A binder for this site has to satisfy two kinds of chemistry at once. The target, a DUF5615 domain-containing protein from Hymenobacter, offers a strand with exposed backbone hydrogen-bonding groups, next to a helix that mixes greasy and charged side chains. The binder is a 118-residue nanobody. All structures and binding outcomes here are computed predictions, not measurements.

Target sequence: MMKALCDVHLSMRLVKFLAANGVEALHANSLPHKSESTDAELSAYADQHNCVVFTKDEDFRTSYLLRRVPRKLIHIRVTNGLRDNDLVALIGRHLAELKQLDSCESFYLEINAEQLTVIMAS

Starting nanobody: QVQLQESGGGLVQAGGSLRLSCAGSGRLSNFYSLAWFRQAPGKEREFVSSIKTTFPFLVYRDSVKGRFTIARDNAANAVYLQMNSLKPEDTAVYYCAARDEGSDYYYWGQGTQVTVSS

The two are predicted to dock like this:
Amino acid sequence: MMKALCDVHLSMRLVKFLAANGVEALHANSLPHKSESTDAELSAYADQHNCVVFTKDEDFRTSYLLRRVPRKLIHIRVTNGLRDNDLVALIGRHLAELKQLDSCESFYLEINAEQLTVIMAS
Amino acid sequence: QVQLQESGGGLVQAGGSLRLSCAGSGRLSNFYSLAWFRQAPGKEREFVSSIKTTFPFLVYRDSVKGRFTIARDNAANAVYLQMNSLKPEDTAVYYCAARDEGSDYYYWGQGTQVTVSS
Repeated sequence: MMKALCDVHLSMRLVKFLAANGVEALHANSLPHKSESTDAELSAYADQHNCVVFTKDEDFRTSYLLRRVPRKLIHIRVTNGLRDNDLVALIGRHLAELKQLDSCESFYLEINAEQLTVIMAS
Repeated sequence: QVQLQESGGGLVQAGGSLRLSCAGSGRLSNFYSLAWFRQAPGKEREFVSSIKTTFPFLVYRDSVKGRFTIARDNAANAVYLQMNSLKPEDTAVYYCAARDEGSDYYYWGQGTQVTVSS
């Protein structure tokens, strides 16, 4: 079963949507430091529990590209204010592909309104 | 049957660029996904990049991301692979491939040779 850890900047609407669709989803507020969890704490938790990190934060992209941490990263790059409902719909449209990506040991997925781009470990 | 034909291969020095093109005998947008694979001498054919036709869902193997870009042009009925910062290890025959939704099988092109000299 796919596991997800959603960054504090993502809404509970996304967490609830993932949970309703067979993903074990957590929001960062459920971790010990809640909304004050650092990127390193989120990444460490995610890699320890084999979670895919969902984030809007560019610092996670940089960490993945340099160090492969967290191992599984979905980076939402919002331009022009992609609304929560639009994000949820986009993720729902591609959820089967996201679950298939979870079988990889490591990946980076970038999501925006125009395209999805995946880097897969070779 | 659908026929795919690659073009744009050739000899280039390391650090150089090439643009591969793939044309189809039928509408490429009717396929579920379009892809590029490559095969070096004595090696198995390997995935390079793919794109879905209904929504741009792009996939790259790690070793080519940031150097290679896949793109579609529906008006030209073509898929492209822009290859920058080429390395000798990119030397291979490059194949265009297409797949219908739910299918395990690709339709394959004839291939185009890319040779990167050091």

Numbering runs sequentially along each chain, without an antibody scheme. Initially, the nanobody's CDR2 loop and adjoining framework pair backbone to backbone with target Leu116, Val118 and Met120, while its Tyr32 and Lys52 engage Glu97 on the target helix. Each variant is built on, and compared with, the best design so far: the incumbent. Replacements are always in the nanobody.

## Positions 57 and 58

What does Phe57Leu + Leu58Ile do to CDR2? Phe57 rests against target Glu97, Leu116 and Val118. Leu58 touches Gln115 and pairs its backbone with Leu116 and Val118.

Result: The variant is predicted to bind more weakly, and cannot be placed reliably on the target. Losing the ring may leave a gap, but the two replacements' effects cannot be separated.

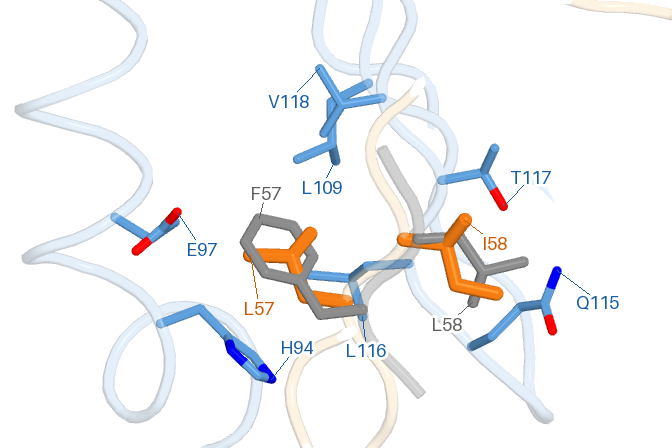
Phe57Leu + Leu58Ile near target Glu97, Leu116 and Val118, with old side chains gray, new ones orange and target residues blue. Throughout, dashed lines are the polar contacts of just the one model drawn; the text goes by what most predictions agree on, which may be fewer bonds.

## Tryptophan at 55

How does Phe55Trp fare? In CDR2, Phe55 bridges helix and strand, touching target Leu90, His94, Gln115 and Leu116.

Result: Predicted binding is about the same, so Phe55 stays. Tryptophan keeps these contacts except Gln115, suggesting room for a larger ring but little reward.

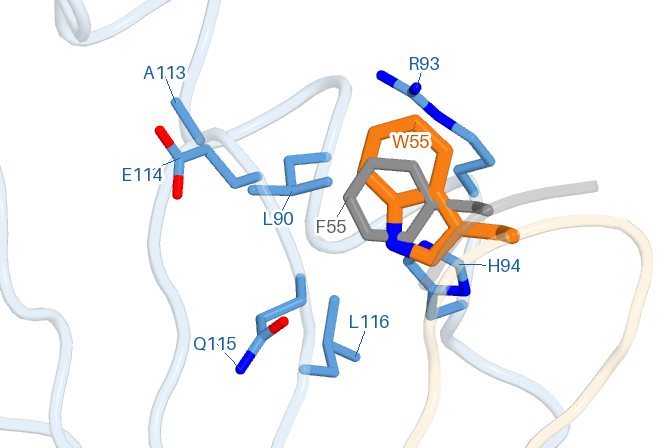
Phe55Trp with target Leu90, His94, Gln115 and Leu116.

## Glutamate at 56

What follows from Pro56Glu? This CDR2 proline lies against target Gln115 and makes a backbone hydrogen bond with Leu116.

Result: The variant is predicted to bind much more weakly, with no dependable placement. Proline restricts backbone rotation and may hold the loop in shape for strand pairing.

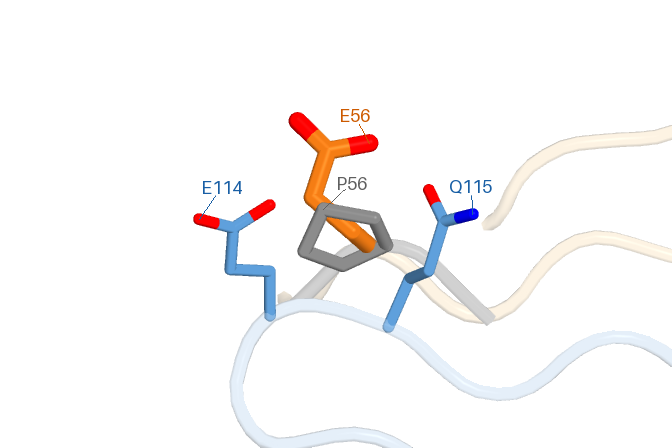
Pro56Glu beside target Glu114 and Gln115.

## Isoleucine at 59

Does the extra carbon of Val59Ile matter? Val59, in CDR2, sits against target Val118 and Met120.

Result: Predicted binding hardly changes, and valine is retained. Isoleucine meets the same residues, and its added bulk apparently contributes little.

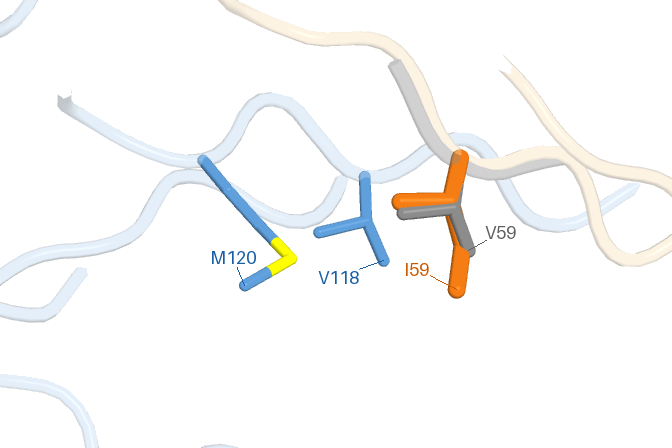
Val59Ile against target Val118 and Met120.

## Alanine at 59

And Val59Ala, which shortens the side chain facing target Val118 and Met120?

Result: Predicted binding is again level, leaving the incumbent in place. Alanine only grazes those residues, but nanobody Phe47 now reaches Met120 and Phe57 reaches target Leu109, which may compensate.

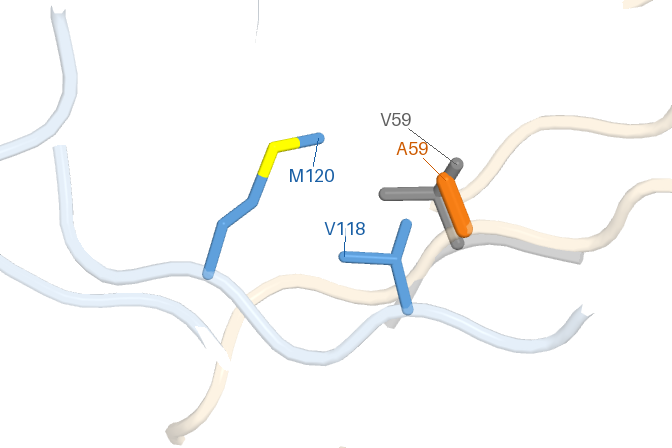
Val59Ala against target Val118 and Met120.

## Aspartate at 54

What does Thr54Asp do? Thr54, in CDR2, has no lasting contact with the target.

Result: This variant is predicted to bind much more tightly and becomes the incumbent. The backbone of Asp54 hydrogen-bonds to target Arg93. A negative charge plausibly suits that positive neighbor, though no salt bridge appears. In the new incumbent, Lys52 and Phe57 also reach target His94 and Phe55 reaches Arg93, so the loop may sit better against the helix.

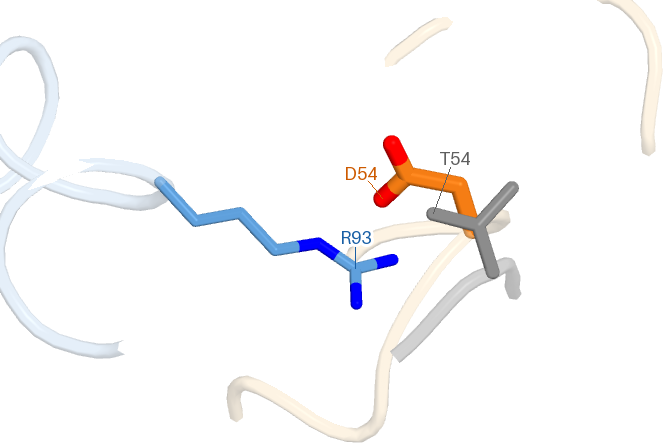
Thr54Asp beside target Arg93.

## Tyrosine at 52

How does Lys52Tyr affect the helix contacts? Lys52, in CDR2, forms a salt bridge with target Glu97 and a hydrogen bond with His94.

Result: Much weaker binding is predicted. The nanobody shifts, and Tyr52 lies against Arg93 instead. The Tyr32 hydrogen bond to Glu97 disappears, as do the Asp54 and Phe55 contacts with Arg93. The lysine's charge probably helps fix the whole arrangement.

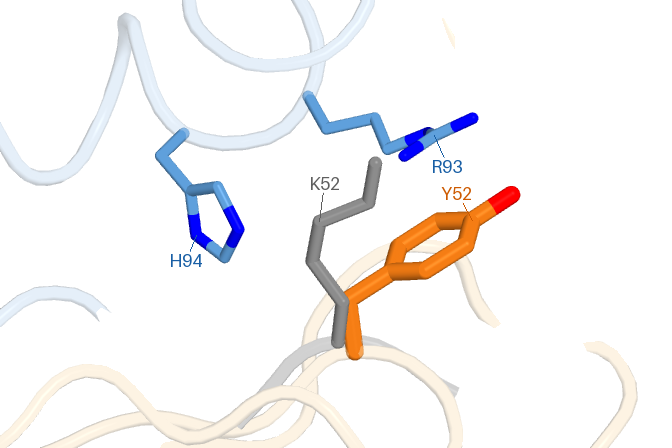
Lys52Tyr near target Arg93 and His94, with the old binder laid onto the new pose.

## Serine at 57

What happens with Phe57Ser? The phenylalanine now spans target His94, Glu97, Leu116 and Val118.

Result: The variant is predicted to bind far more weakly, and its position is uncertain. A small polar side chain presumably cannot fill the space between helix and strand.

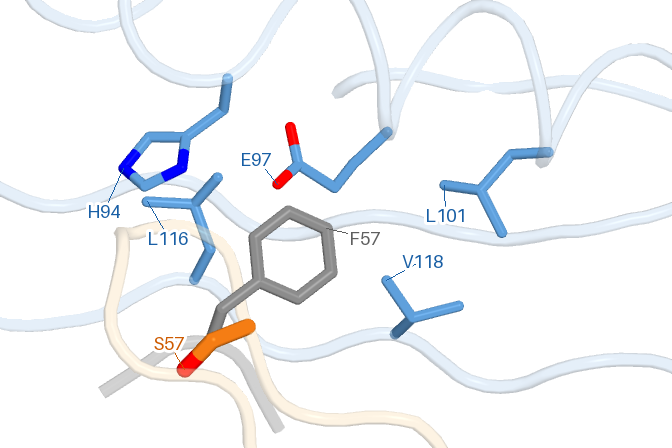
Phe57Ser near target His94, Glu97, Leu116 and Val118, with the variant laid onto the earlier design's pose.

## Leucine at 59

Where does Val59Leu lead? Valine still rests on target Val118 and Met120.

Result: It is predicted to bind more weakly. Leucine touches the same residues, so the contacts do not explain the loss. Its shape may fit less comfortably than the tolerated isoleucine or alanine, although those were tried before Asp54 arrived.

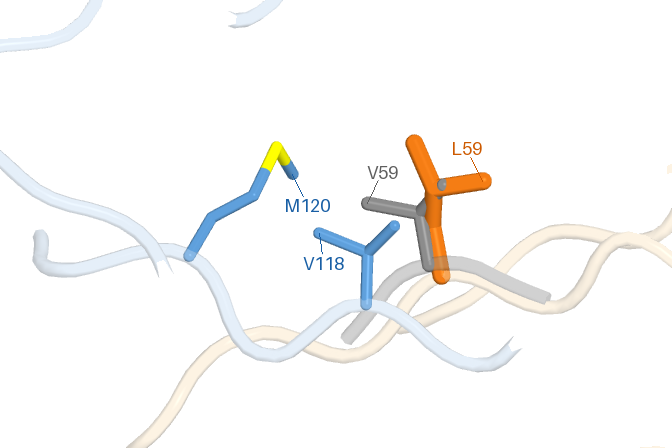
Val59Leu against target Val118 and Met120.

## Leucine at 57

What does Phe57Leu do alone? It swaps the ring touching target His94, Glu97, Leu116 and Val118 for a branched hydrocarbon.

Result: Predicted binding is much weaker. Leucine keeps Glu97 and Leu116 but misses His94 and Val118, and Asp54 loses its bond to Arg93. Greasiness alone seems insufficient without the ring's reach and flat shape.

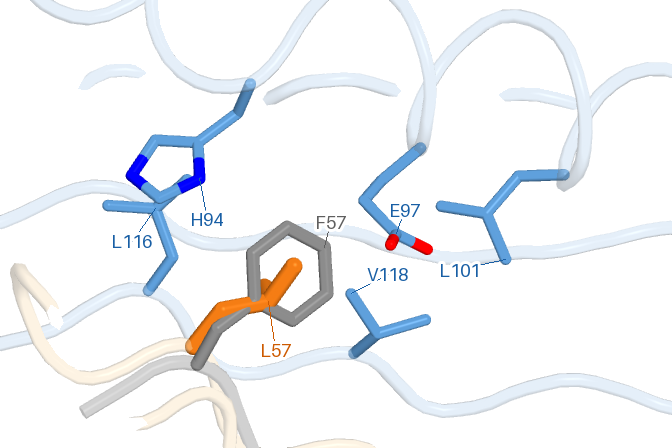
Phe57Leu among target His94, Glu97, Leu116 and Val118.

## Phenylalanine at 58

How does Leu58Phe affect the strand pairing? Leu58 contacts target Gln115 while its backbone bonds to Leu116 and Val118.

Result: The variant is predicted to bind more tightly and takes over as incumbent. Phe58 keeps the same partners, while Phe55 loses touch with Gln115. The contacts offer no clear explanation, though a flat ring may cover the strand better.

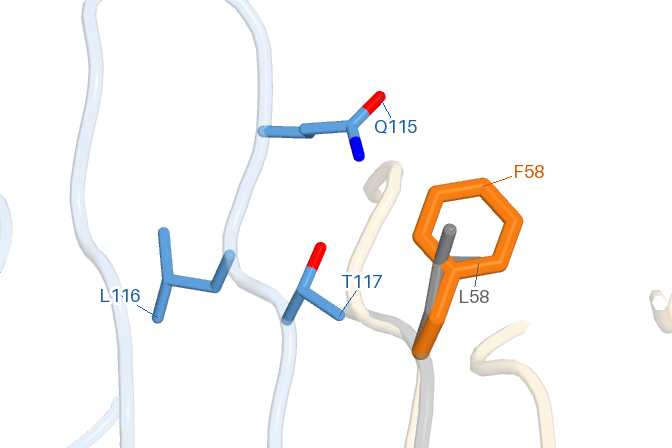
Leu58Phe beside target Gln115, Leu116 and Thr117.

## Asparagine at 52

What comes of Lys52Asn? It puts a short, neutral amide where lysine bonds to target His94 and Glu97.

Result: The prediction is for much weaker binding. Asn52 only brushes Glu97 and Asp54 loses its bond to Arg93, although Phe55 regains Gln115. Together with the tyrosine outcome, this suggests that hydrogen-bonding ability cannot substitute for a long, positive side chain.

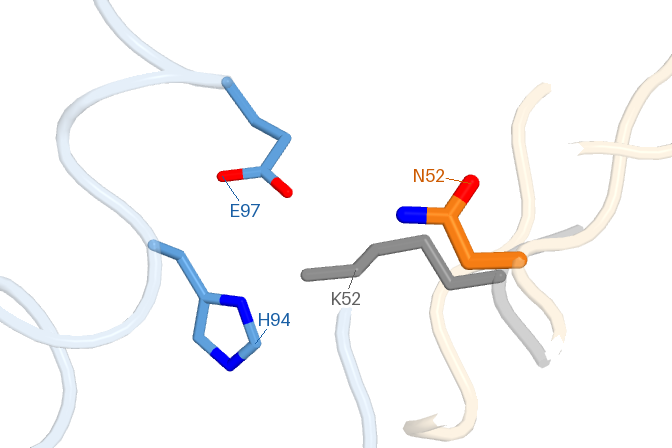
Lys52Asn near target His94 and Glu97.

## Positions 55 and 104

What is the effect of Phe55Tyr + Asp104Lys? Phe55 touches target Leu90, Arg93, His94 and Leu116. Asp104, in CDR3, makes no steady contact.

Result: The pair is predicted to bind more tightly, and both replacements join the incumbent. Tyr55 keeps the same neighbors, and Lys104 also lacks steady contact. The hydroxyl might suit the partly polar surroundings, or the charge reversal might act at a distance, but neither can be credited individually.

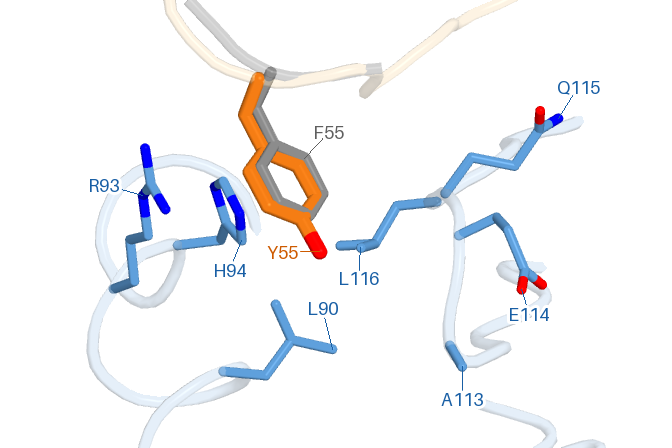
Phe55Tyr with target Leu90, Arg93, His94 and Leu116.

## Leucine at 55

How does Tyr55Leu compare? It exchanges the ring lying against target Leu90, Arg93, His94 and Leu116 for an aliphatic group.

Result: The variant is predicted to bind much more weakly, and no trustworthy arrangement emerges. Phenylalanine, tryptophan and tyrosine have all been accommodated, so a broad aromatic face probably matters.

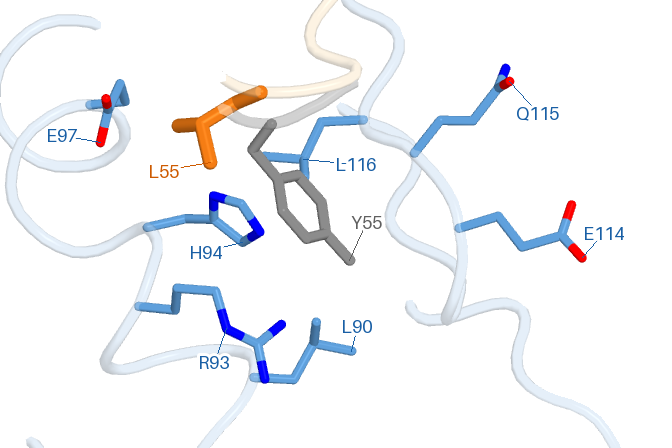
Tyr55Leu near target Leu90, Arg93, His94 and Leu116.

## Arginine at 55

What about Tyr55Arg, which brings a positive charge to that same patch of target Leu90, Arg93, His94 and Leu116?

Result: Predicted binding is far weaker. Arg55 touches His94, hydrogen-bonds to the Arg93 backbone and forms a salt bridge with Glu97, while nanobody Lys65 gains Thr117. However, the contacts from position 55 to Leu90 and Leu116 vanish, Lys52 loses His94, and Tyr32 no longer nestles against Glu97. New polar bonds apparently cannot repay the lost packing.

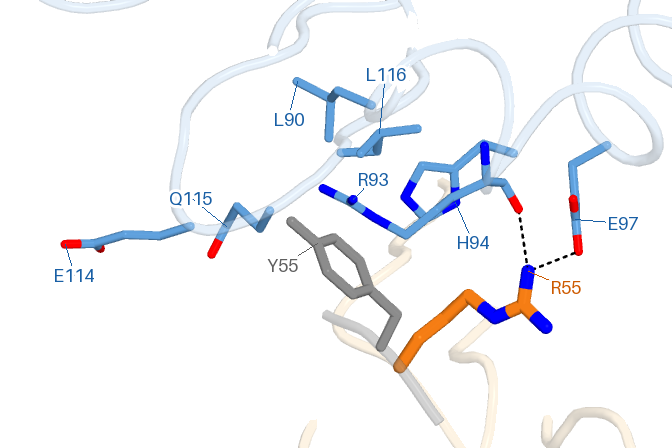
Tyr55Arg near target Arg93, His94 and Glu97.

## Positions 32 and 57

How does Tyr32Asn + Phe57Leu perform? Tyr32, in CDR1, leans on and hydrogen-bonds to target Glu97. Phe57 touches His94, Glu97, Leu116 and Val118.

Result: The variant is predicted to bind more weakly. Asn32 has no steady contact, and Leu57 retains only His94 and Leu116. Lys52 loses its hydrogen bond to His94, and Val59 loses Met120. Phe57Leu was harmful alone and could account for this, leaving the role of Tyr32Asn unresolved.

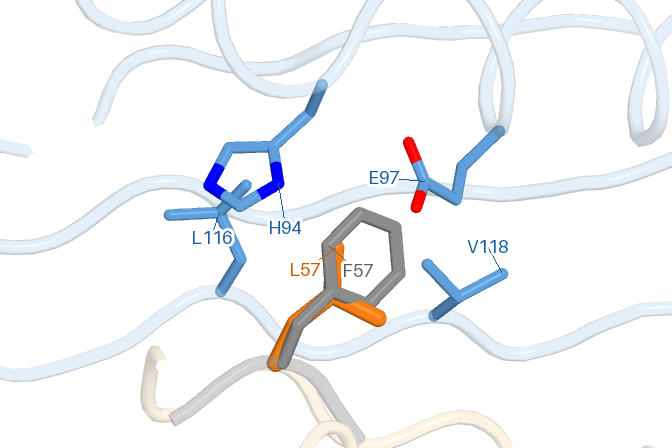
Phe57Leu with target His94, Glu97, Leu116 and Val118.

## Positions 32 and 103

What does Tyr32Leu + Ser103Arg change? Tyr32 bonds to target Glu97, while Ser103 in CDR3 just skims Gln100.

Result: Predicted binding is about even, and neither replacement is kept. Leu32 makes only faint contact with Glu97, Arg103 settles against Gln100, and Val59 loses Met120. Gains may offset losses, or both positions may matter little.

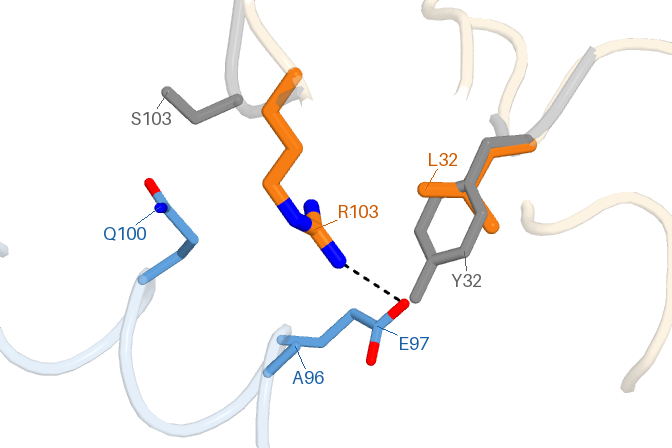
Tyr32Leu + Ser103Arg near target Ala96, Glu97 and Gln100.

## Tyrosine at 58

Does the added hydroxyl of Phe58Tyr register? Phe58 touches target Gln115 and pairs its backbone with Leu116 and Val118.

Result: Predicted binding is essentially unchanged, so Phe58 remains. Tyrosine preserves these contacts, and its hydroxyl appears to find no partner on the target.

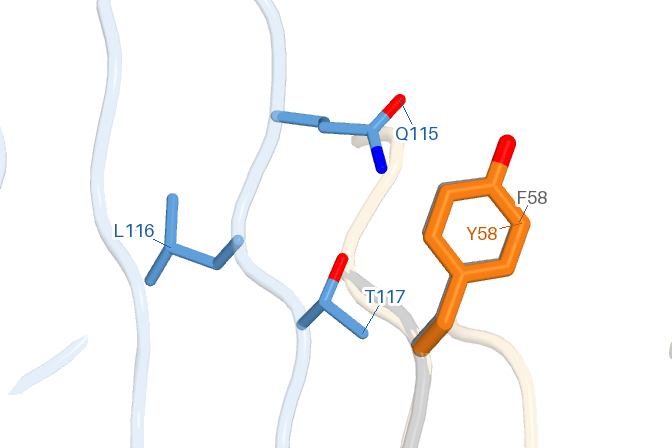
Phe58Tyr beside target Gln115, Leu116 and Thr117.

## Positions 56 and 99

How does Pro56Ile + Arg99Tyr fare? Pro56 meets target Gln115 and Leu116, while Arg99 in CDR3 lightly contacts Glu97 and Gln100.

Result: The variant is predicted to bind much more weakly, without a reliable placement. The resemblance to Pro56Glu points toward the missing proline, though removing a positive charge near Glu97 could also contribute.

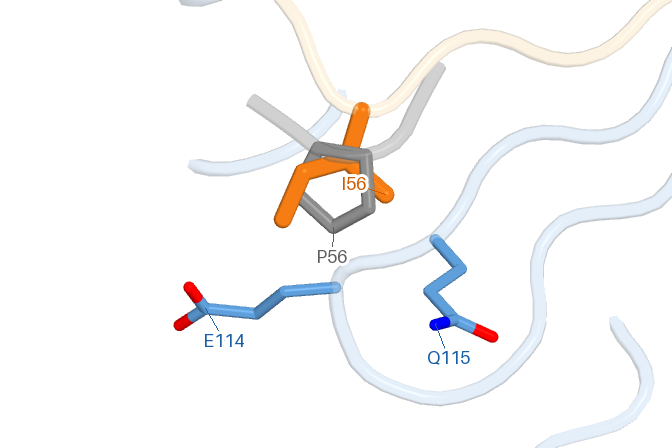
Pro56Ile beside target Glu114 and Gln115.

## What this target wants

The best design carries Thr54Asp + Phe55Tyr + Leu58Phe + Asp104Lys. It is predicted to bind much more tightly than the starting nanobody, with a confidently modelled interface.

Final nanobody: QVQLQESGGGLVQAGGSLRLSCAGSGRLSNFYSLAWFRQAPGKEREFVSSIKTDYPFFVYRDSVKGRFTIARDNAANAVYLQMNSLKPEDTAVYYCAARDEGSKYYYWGQGTQVTVSS

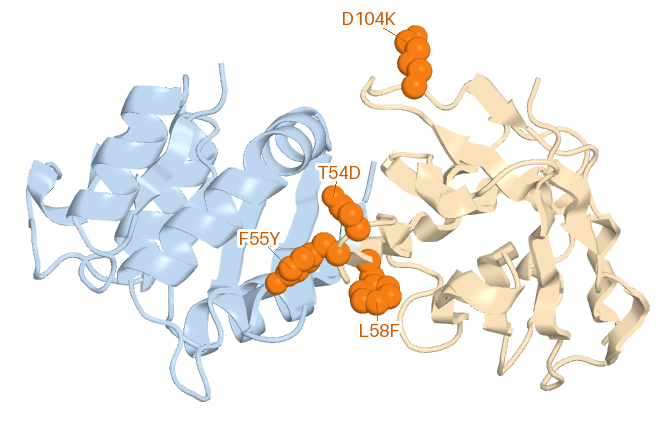
The final complex, with the target pale blue, the binder pale orange and side chains that differ from the start as orange spheres.

The predictions favor an interface carried by CDR2. Along the target strand, the binder pairs its backbone through positions 56, 58, 60 and 62, with proline preferred at 56 and phenylalanine or tyrosine at 58. Its framework adds a salt bridge from Asp62 to target Arg68, though that was never varied. Between strand and helix, the predictions favor an aromatic ring at 55 and phenylalanine at 57. Against the helix, they favor Lys52 for target Glu97 and His94, and Asp54 beside target Arg93.

Binder position 59 tolerates valine, isoleucine or alanine, but leucine is disfavored. The individual value of Tyr32 and Lys104 remains unsettled. The largest predicted losses come from removing the charge at 52, the proline at 56 or the rings at 55 and 57, and even a new salt bridge does not make up for the ring at 55.